The starting design is a 68-residue minibinder that lays two helices against a STAS domain-containing protein from Streptomyces.

Target: MPDSVSRPTCIVEQYTSEGSWVVVVRGDLDMDTVPALREAMERAASALPVLILDVSEVSFADSTALNLLLRIHQTTTLRIAAAPAQMLRMLEVTGTDQVLNLYPSTEQACAATTR

Starting design: SIEKLKKILDIVKQQSDDAYDIRKYLKEKLGPKSEELGEKVDKFYDEQFDYLDKLKVYLEKKIEEEEQ

Co-folded model of the target and the binder:
């Protein structure tokens, strides 16, 4: 049972689609919200082979969020859907846009047949 | 409470460990492609380490004060 009552969370929704686990997030991805997100992503990764993170409504993400995404990327097929401009700039500055699997939309991430 | 401070300190330590591991990973993946990109990764993570270290020191001091 998640301990979300006592911790801030950015998670809006989770569902499965065509064998993928989709986690939808909104707002700030930072040290306050990342712990709950990490737990949810790890659970999803243990349940299904493909994890999709819909970041379309993320307003802010920092290095804490980036490190989480890269950590999960090392151990599962992670797809990042609909990254907003601030997040894309952070990824580009660090070169991690060349590492992470980015998709323009959740629909395209769900339909993908490769990384 | 001191218990809350200790939980927050644990989170900060985990973030420091993650940052260290991810910098190494990114340097391995990107550094051979571009020395400039490797330097940008280091600069980005130097700022993160500085922040986390200051926060860790602050939290350790607060916990010590609460235990006295």

The binder's first helix runs from target Met31, past Arg38 and Arg71, to Leu70 and Gln74. Its second helix meets target Ser63, Leu66, Asn67 and Thr94. All structures and binding effects here are computed estimates that await experimental testing. Every change is to the binder.

## Trial 1

Threonine goes in place of Gln15, a first-helix residue resting on target Met31 and Thr64. This seems to diminish predicted affinity. Threonine only grazes those residues and Asn67, probably because it is too short, and binder Asp21 stops packing on target Arg71.

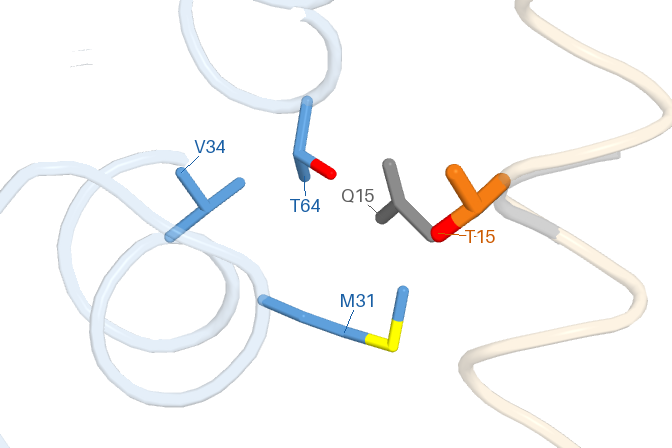
Threonine in place of Gln15 near target Met31 and Thr64, with the old side chain gray, the new one orange and target residues blue. In every panel, a dashed line is a polar contact in that particular model; the description keeps to bonds found in a majority of the models.

## Trial 2

Threonine in place of Gln15 is paired with serine in place of Gln14, which brushes target Arg38. The computed effect is unfavorable for binding. No reliable pose emerges, and since threonine alone is already a setback, serine's part is unclear.

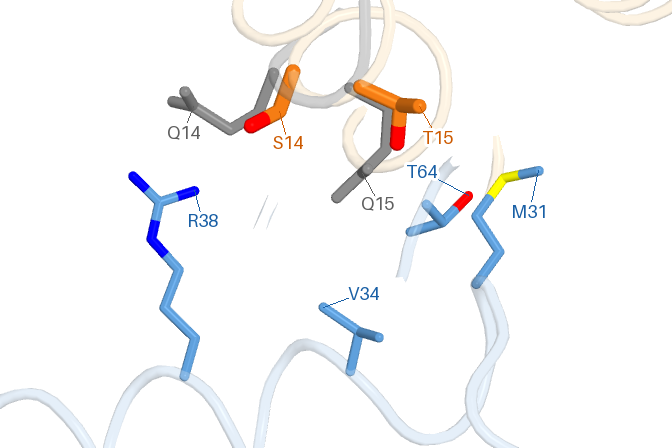
Serine in place of Gln14 and threonine in place of Gln15, near target Met31, Arg38 and Thr64.

## Trial 3

Tyrosine goes in place of Ala19, which lightly touches target Asn67 from the first helix. Once this change is made, the modelled interaction is severely undermined. The binder's placement becomes uncertain; a long phenolic side chain may not fit here.

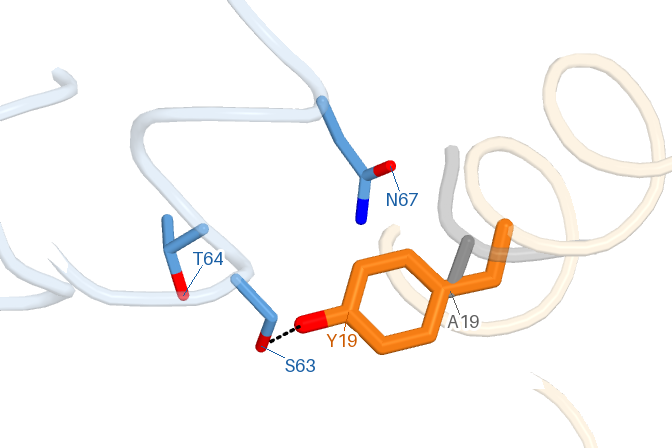
Tyrosine in place of Ala19, near target Ser63, Thr64 and Asn67.

## Trial 4

Glycine goes in place of Asp18, which forms salt bridges with target Arg38 and Arg71, and isoleucine in place of second-helix Leu55, which grazes target Met31. The pair seems to lower predicted affinity. No dependable pose results. Glycine removes the charge and tends to loosen helices, making it the likelier cause.

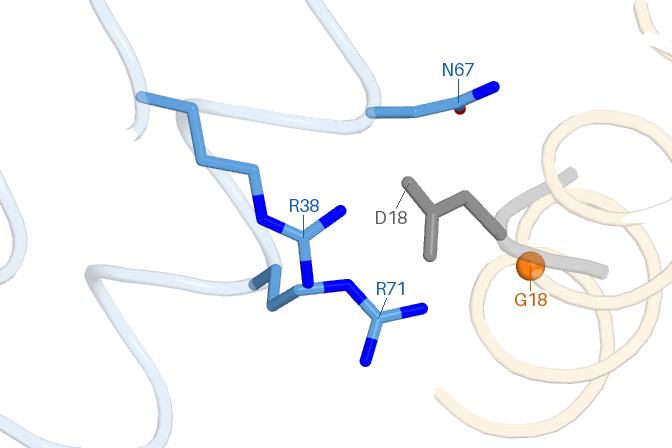
Glycine in place of Asp18, near target Arg38, Asn67 and Arg71.

## Trial 5

Methionine goes in place of Gln15, beside target Met31 and Thr64. The predicted effect on binding is unfavorable. The pose is unresolved, so contacts offer no explanation. With threonine also faring worse, glutamine's combination of reach and polarity may matter.

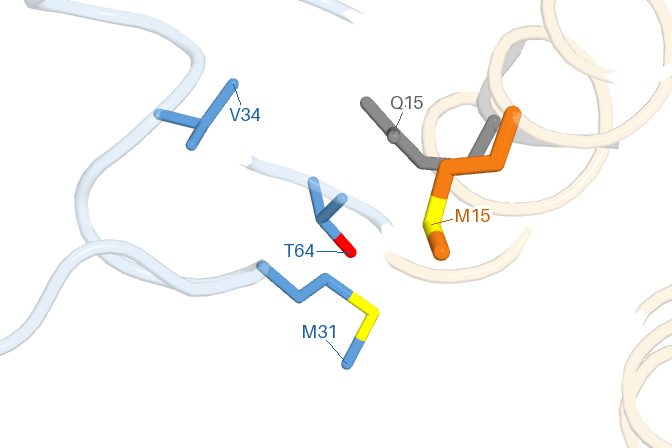
Methionine in place of Gln15, near target Met31, Val34 and Thr64.

## Trial 6

The first helix receives glutamate in place of both Asp10, which has no stable target contact, and Gln14, which skims target Arg38. With these changes, the modelled interaction is roughly preserved. Neither glutamate engages the target steadily, and binder Asp21 loses its packing on target Arg71. The starting design remains the best design so far.

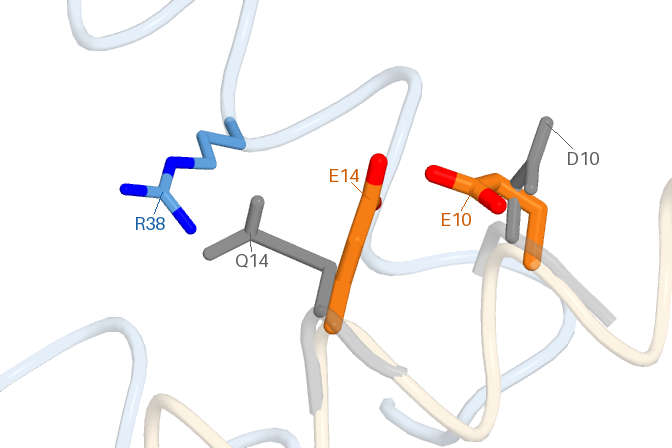
Glutamate in place of Asp10 and Gln14, with target Arg38.

## Trial 7

Glycine in place of Asp18, the partner of target Arg38 and Arg71, comes with phenylalanine in place of Leu30, which lies against the target's loop residue Gly95. Predicted affinity appears to fall sharply. No convincing pose is found. The ring may crowd the loop, adding to the loss of the salt bridges.

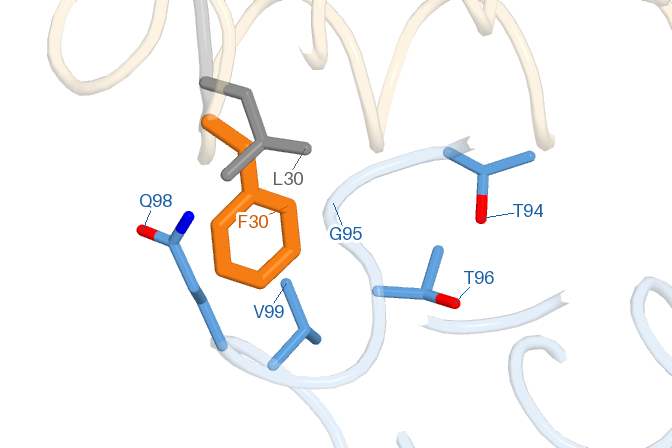
Phenylalanine in place of Leu30 near target Thr94, Gly95 and Thr96, with the variant overlaid on the earlier pose.

## Trial 8

Tyrosine goes in place of Ile22, which nestles against target Asn67, Leu70 and Arg71. The computed effect is strongly unfavorable for binding. The binder has no well-defined placement, perhaps because a rigid ring fits poorly against this target helix.

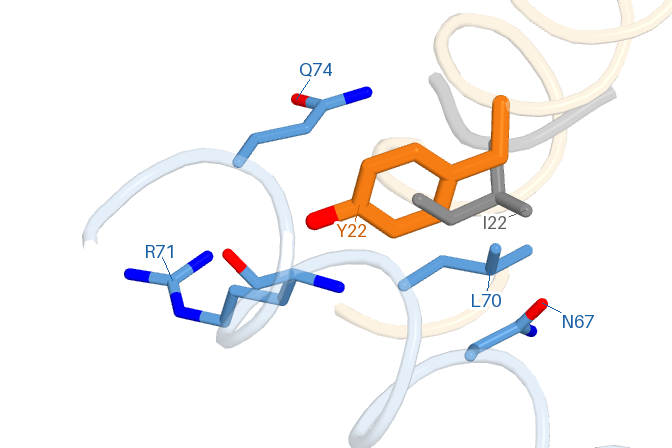
Tyrosine in place of Ile22, near target Asn67, Leu70 and Arg71.

## Trial 9

Glutamate goes in place of Asp18, which pairs with target Arg38 and Arg71. Once this change is made, the predicted interaction is strengthened. Glutamate keeps both salt bridges and also packs on Asn67 and Arg71, probably thanks to its extra methylene. Binder Gln48 gains a hydrogen bond to target Asn67, while binder Asp21 loses its packing on Arg71. Glu18 is carried forward.

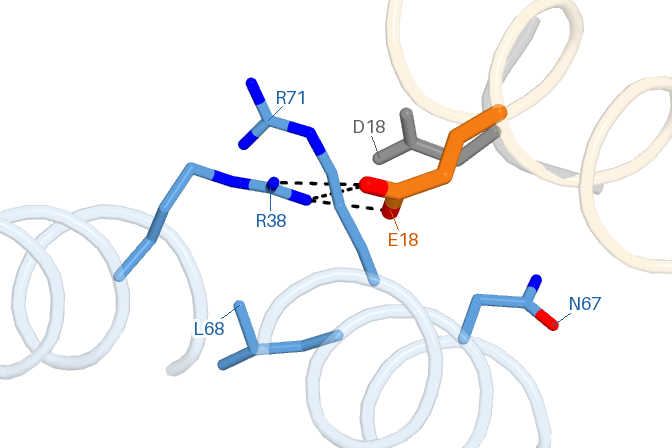
Glutamate in place of Asp18, near target Arg38, Asn67 and Arg71.

## Trial 10

Glycine goes in place of Ala19, just touching target Asn67, and leucine in place of Tyr25, which covers target Gln74 and Val99. Together they seem to cut predicted affinity steeply. The pose becomes unreliable. A more flexible first helix, the lost aromatic surface, or both could be responsible.

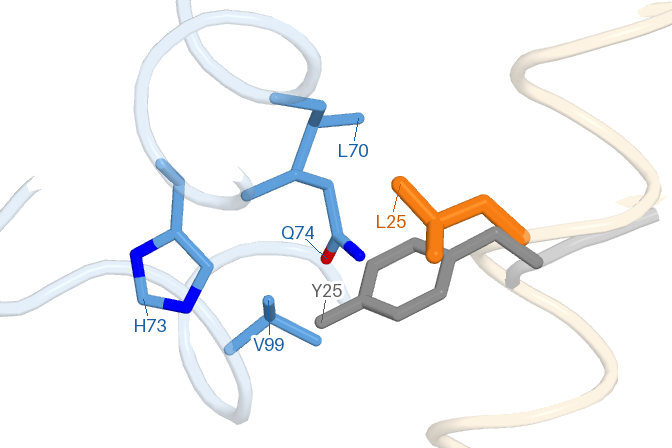
Leucine in place of Tyr25, near target Leu70, Gln74 and Val99.

## Trial 11

Arginine goes in place of Lys40, a second-helix residue in faint contact with target Val93. The computed effect is favorable for binding. Arginine hydrogen-bonds to the backbone of target Glu92 and Val93. Its guanidinium group can donate several hydrogen bonds, which likely suits the exposed carbonyls at a helix end. Arg40 is kept.

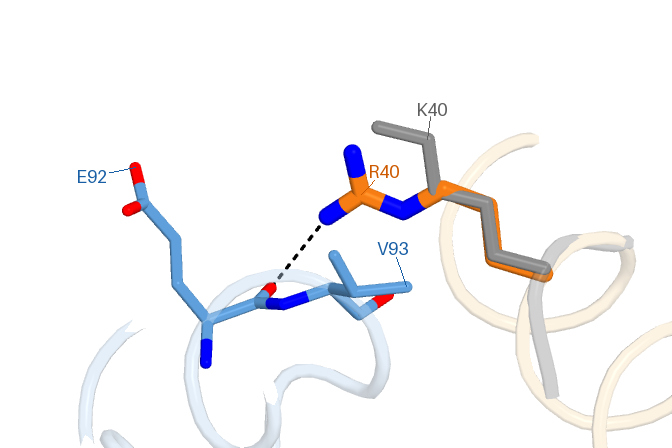
Arginine in place of Lys40, near target Glu92 and Val93.

## Trial 12

Tryptophan goes in place of Ile22, against target Asn67, Leu70 and Arg71, and isoleucine in place of Leu55, at the edge of target Met31. With both made, the modelled interaction is greatly weakened. Ile55 still only grazes Met31. Trp22 keeps the old contacts and adds Gln74, and binder Lys29 reaches target Val99. However, binder Glu18 loses its packing on target Asn67, binder Asp21 its salt bridge to Arg71, and binder Tyr25 its contact with Val99. The bulky ring may displace its neighbors.

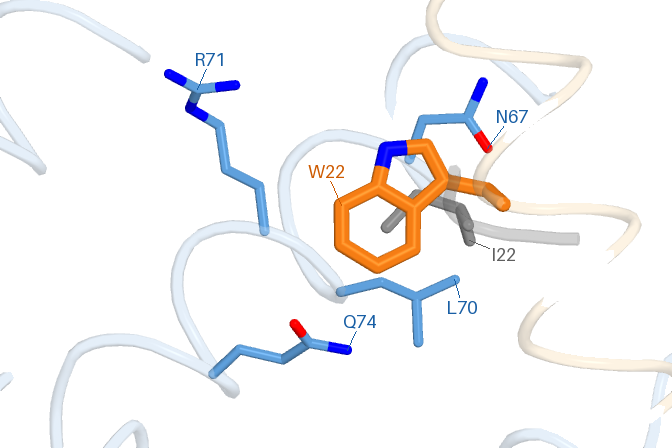
Tryptophan in place of Ile22, near target Asn67, Leu70, Arg71 and Gln74.

## Trial 13

Methionine goes in place of Ile22, at the same patch of target Asn67, Leu70 and Arg71. This seems to enhance predicted affinity. Methionine touches the same residues, while binder Glu18 shifts its packing from Asn67 toward Arg71. Contacts alone do not explain the gain, but a flexible, unbranched chain may fit better than isoleucine or a ring. Met22 is retained.

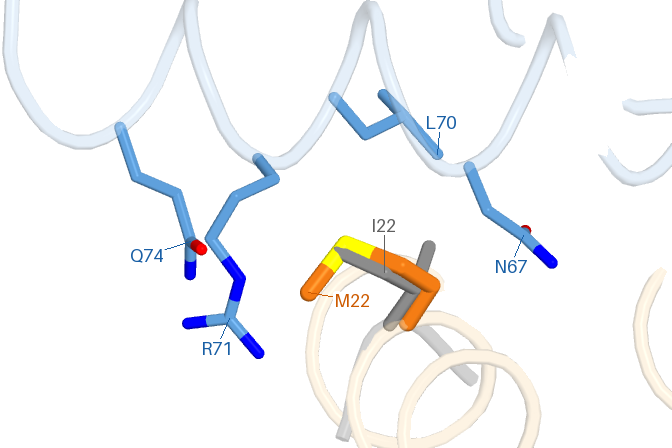
Methionine in place of Ile22, near target Asn67, Leu70 and Arg71.

## Trial 14

Leucine goes in place of Tyr25, now resting on target Gln74, and glutamate in place of second-helix Leu52, which brushes target Met31. The predicted effect on binding is very unfavorable. Leu25 still meets Gln74, binder Lys29 packs on target Val99, and binder Lys33 hydrogen-bonds to target Gln98, but Glu52 makes no lasting contact. Losing the ring or putting charge near nonpolar Met31 may outweigh the additions.

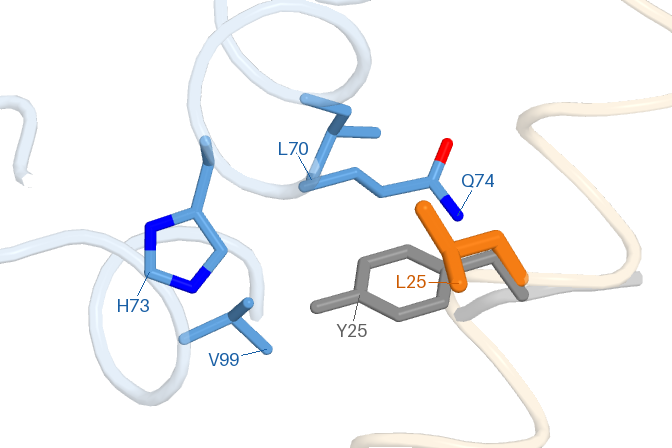
Leucine in place of Tyr25, near target His73, Gln74 and Val99.

## Trial 15

Isoleucine goes in place of Gln15, on target Met31 and Thr64, and alanine in place of Phe44, which spans target Ser63, Leu66, Met90 and Thr94 from the second helix. Once these changes are made, the computed interaction is heavily undermined. Ile15 keeps both contacts, but Ala44 only skims Thr94, on which binder Val41 now packs. Uncovering this largely nonpolar patch is probably the main cost.

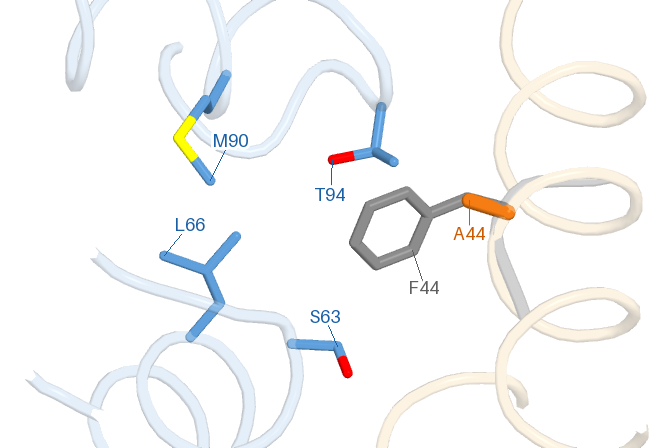
Alanine in place of Phe44, near target Ser63, Leu66, Met90 and Thr94.

## Trial 16

Leucine goes in place of Phe44, over that same patch, and aspartate in place of Leu52, near target Met31. The pair seems to reduce predicted affinity greatly. Leu44 packs only on target Thr94, and Asp52 has no steady partner. Leucine appears too small to replace the ring, though the new charge may also contribute.

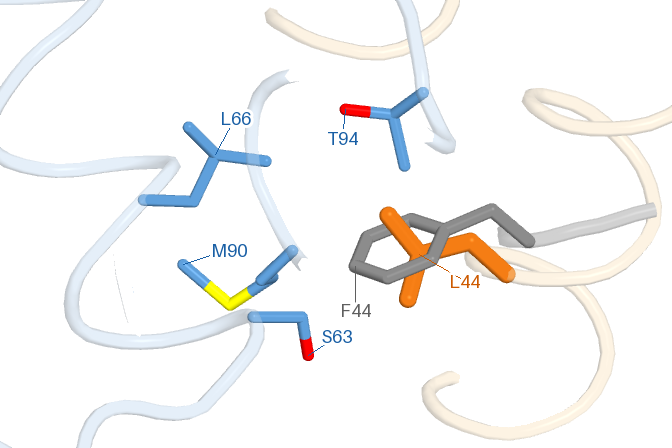
Leucine in place of Phe44, near target Ser63, Leu66, Met90 and Thr94.

## Trial 17

Aspartate goes in place of Glu18, which currently packs and ion-pairs with target Arg71, and valine in place of second-helix Leu37, which grazes target Gly95 and Gln98. The computed effect is markedly unfavorable for binding. Asp18 bridges to both Arg38 and Arg71 but loses the packing, and Val37 only brushes target Thr94. Reversing the earlier gain probably explains part of the drop; valine, a weaker helix former, may add to it.

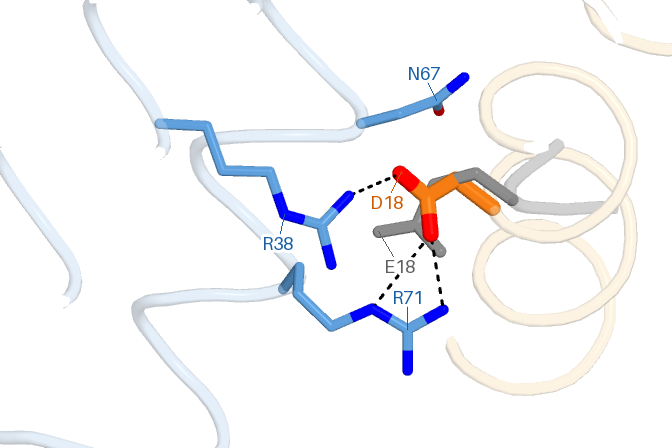
Aspartate in place of Glu18, near target Arg38, Asn67 and Arg71.

## Trial 18

The first helix receives lysine in place of Ile8, which has no steady target contact, and histidine in place of Ala19, which lightly meets target Asn67. With these changes, the predicted interaction is strengthened. Lys8 packs on target Met31 and forms a salt bridge with Asp32. His19 packs on and hydrogen-bonds to target Ser63 and Asn67, suggesting that a compact polar ring fits where tyrosine does not. Binder Glu18 shifts its packing from target Arg71 to Asn67, and binder Tyr45 stops packing on Asn67. Both changes are kept, though their contributions cannot be separated.

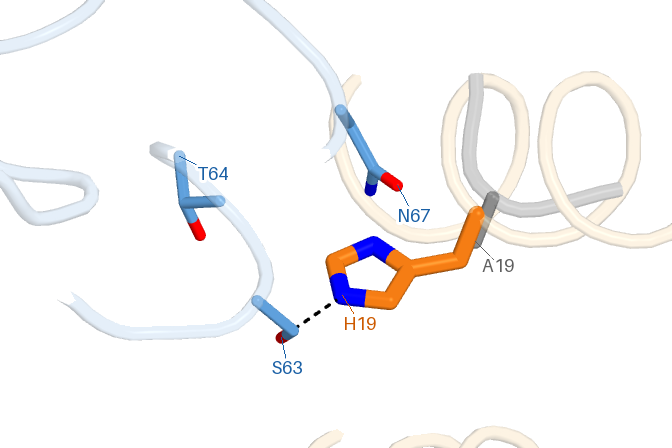
Histidine in place of Ala19, near target Ser63, Thr64 and Asn67.

## The final design

The best design overall carries Lys8, Glu18, His19, Met22 and Arg40. It has a confidently modelled interface and is predicted to bind far better than the starting design.

Final design: SIEKLKKKLDIVKQQSDEHYDMRKYLKEKLGPKSEELGERVDKFYDEQFDYLDKLKVYLEKKIEEEEQ

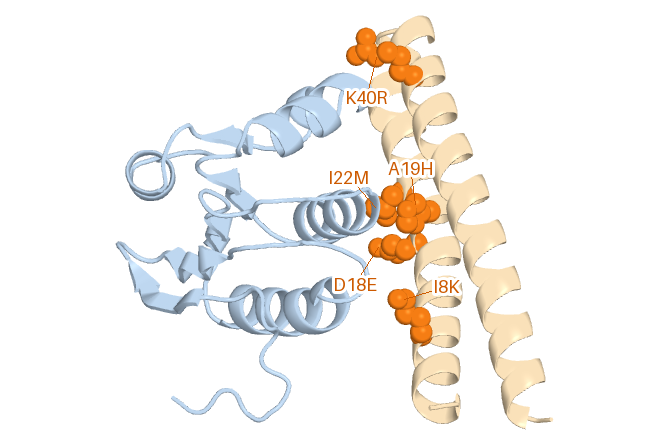
The final complex, with the target pale blue, the binder pale orange and the changed side chains as orange spheres.

## What the target wants

The predictions favor an interface centered on the target helix running from Ser63 to Gln74. Binder position 18 calls for a long acidic side chain toward target Arg38 and Arg71, and position 22 for a flexible nonpolar one against Leu70. Arginine at binder position 40 suits the backbone of target Glu92 and Val93. Binder Lys8 toward target Asp32 and binder His19 toward target Ser63 and Asn67 are favored as a pair.

On the binder, Gln15 is worth keeping, as are the hydrogen-bonding Tyr45 and Gln48, although those two are never varied. Phe44 and Tyr25 also appear important, with the caveat that each is only replaced alongside another change.

The predictions disfavor large aromatics at binder position 22, tyrosine at 19, and threonine or methionine at 15. Less certainly, they argue against glycine at 18 or 19, smaller side chains at 25 or 44, and acids at 52.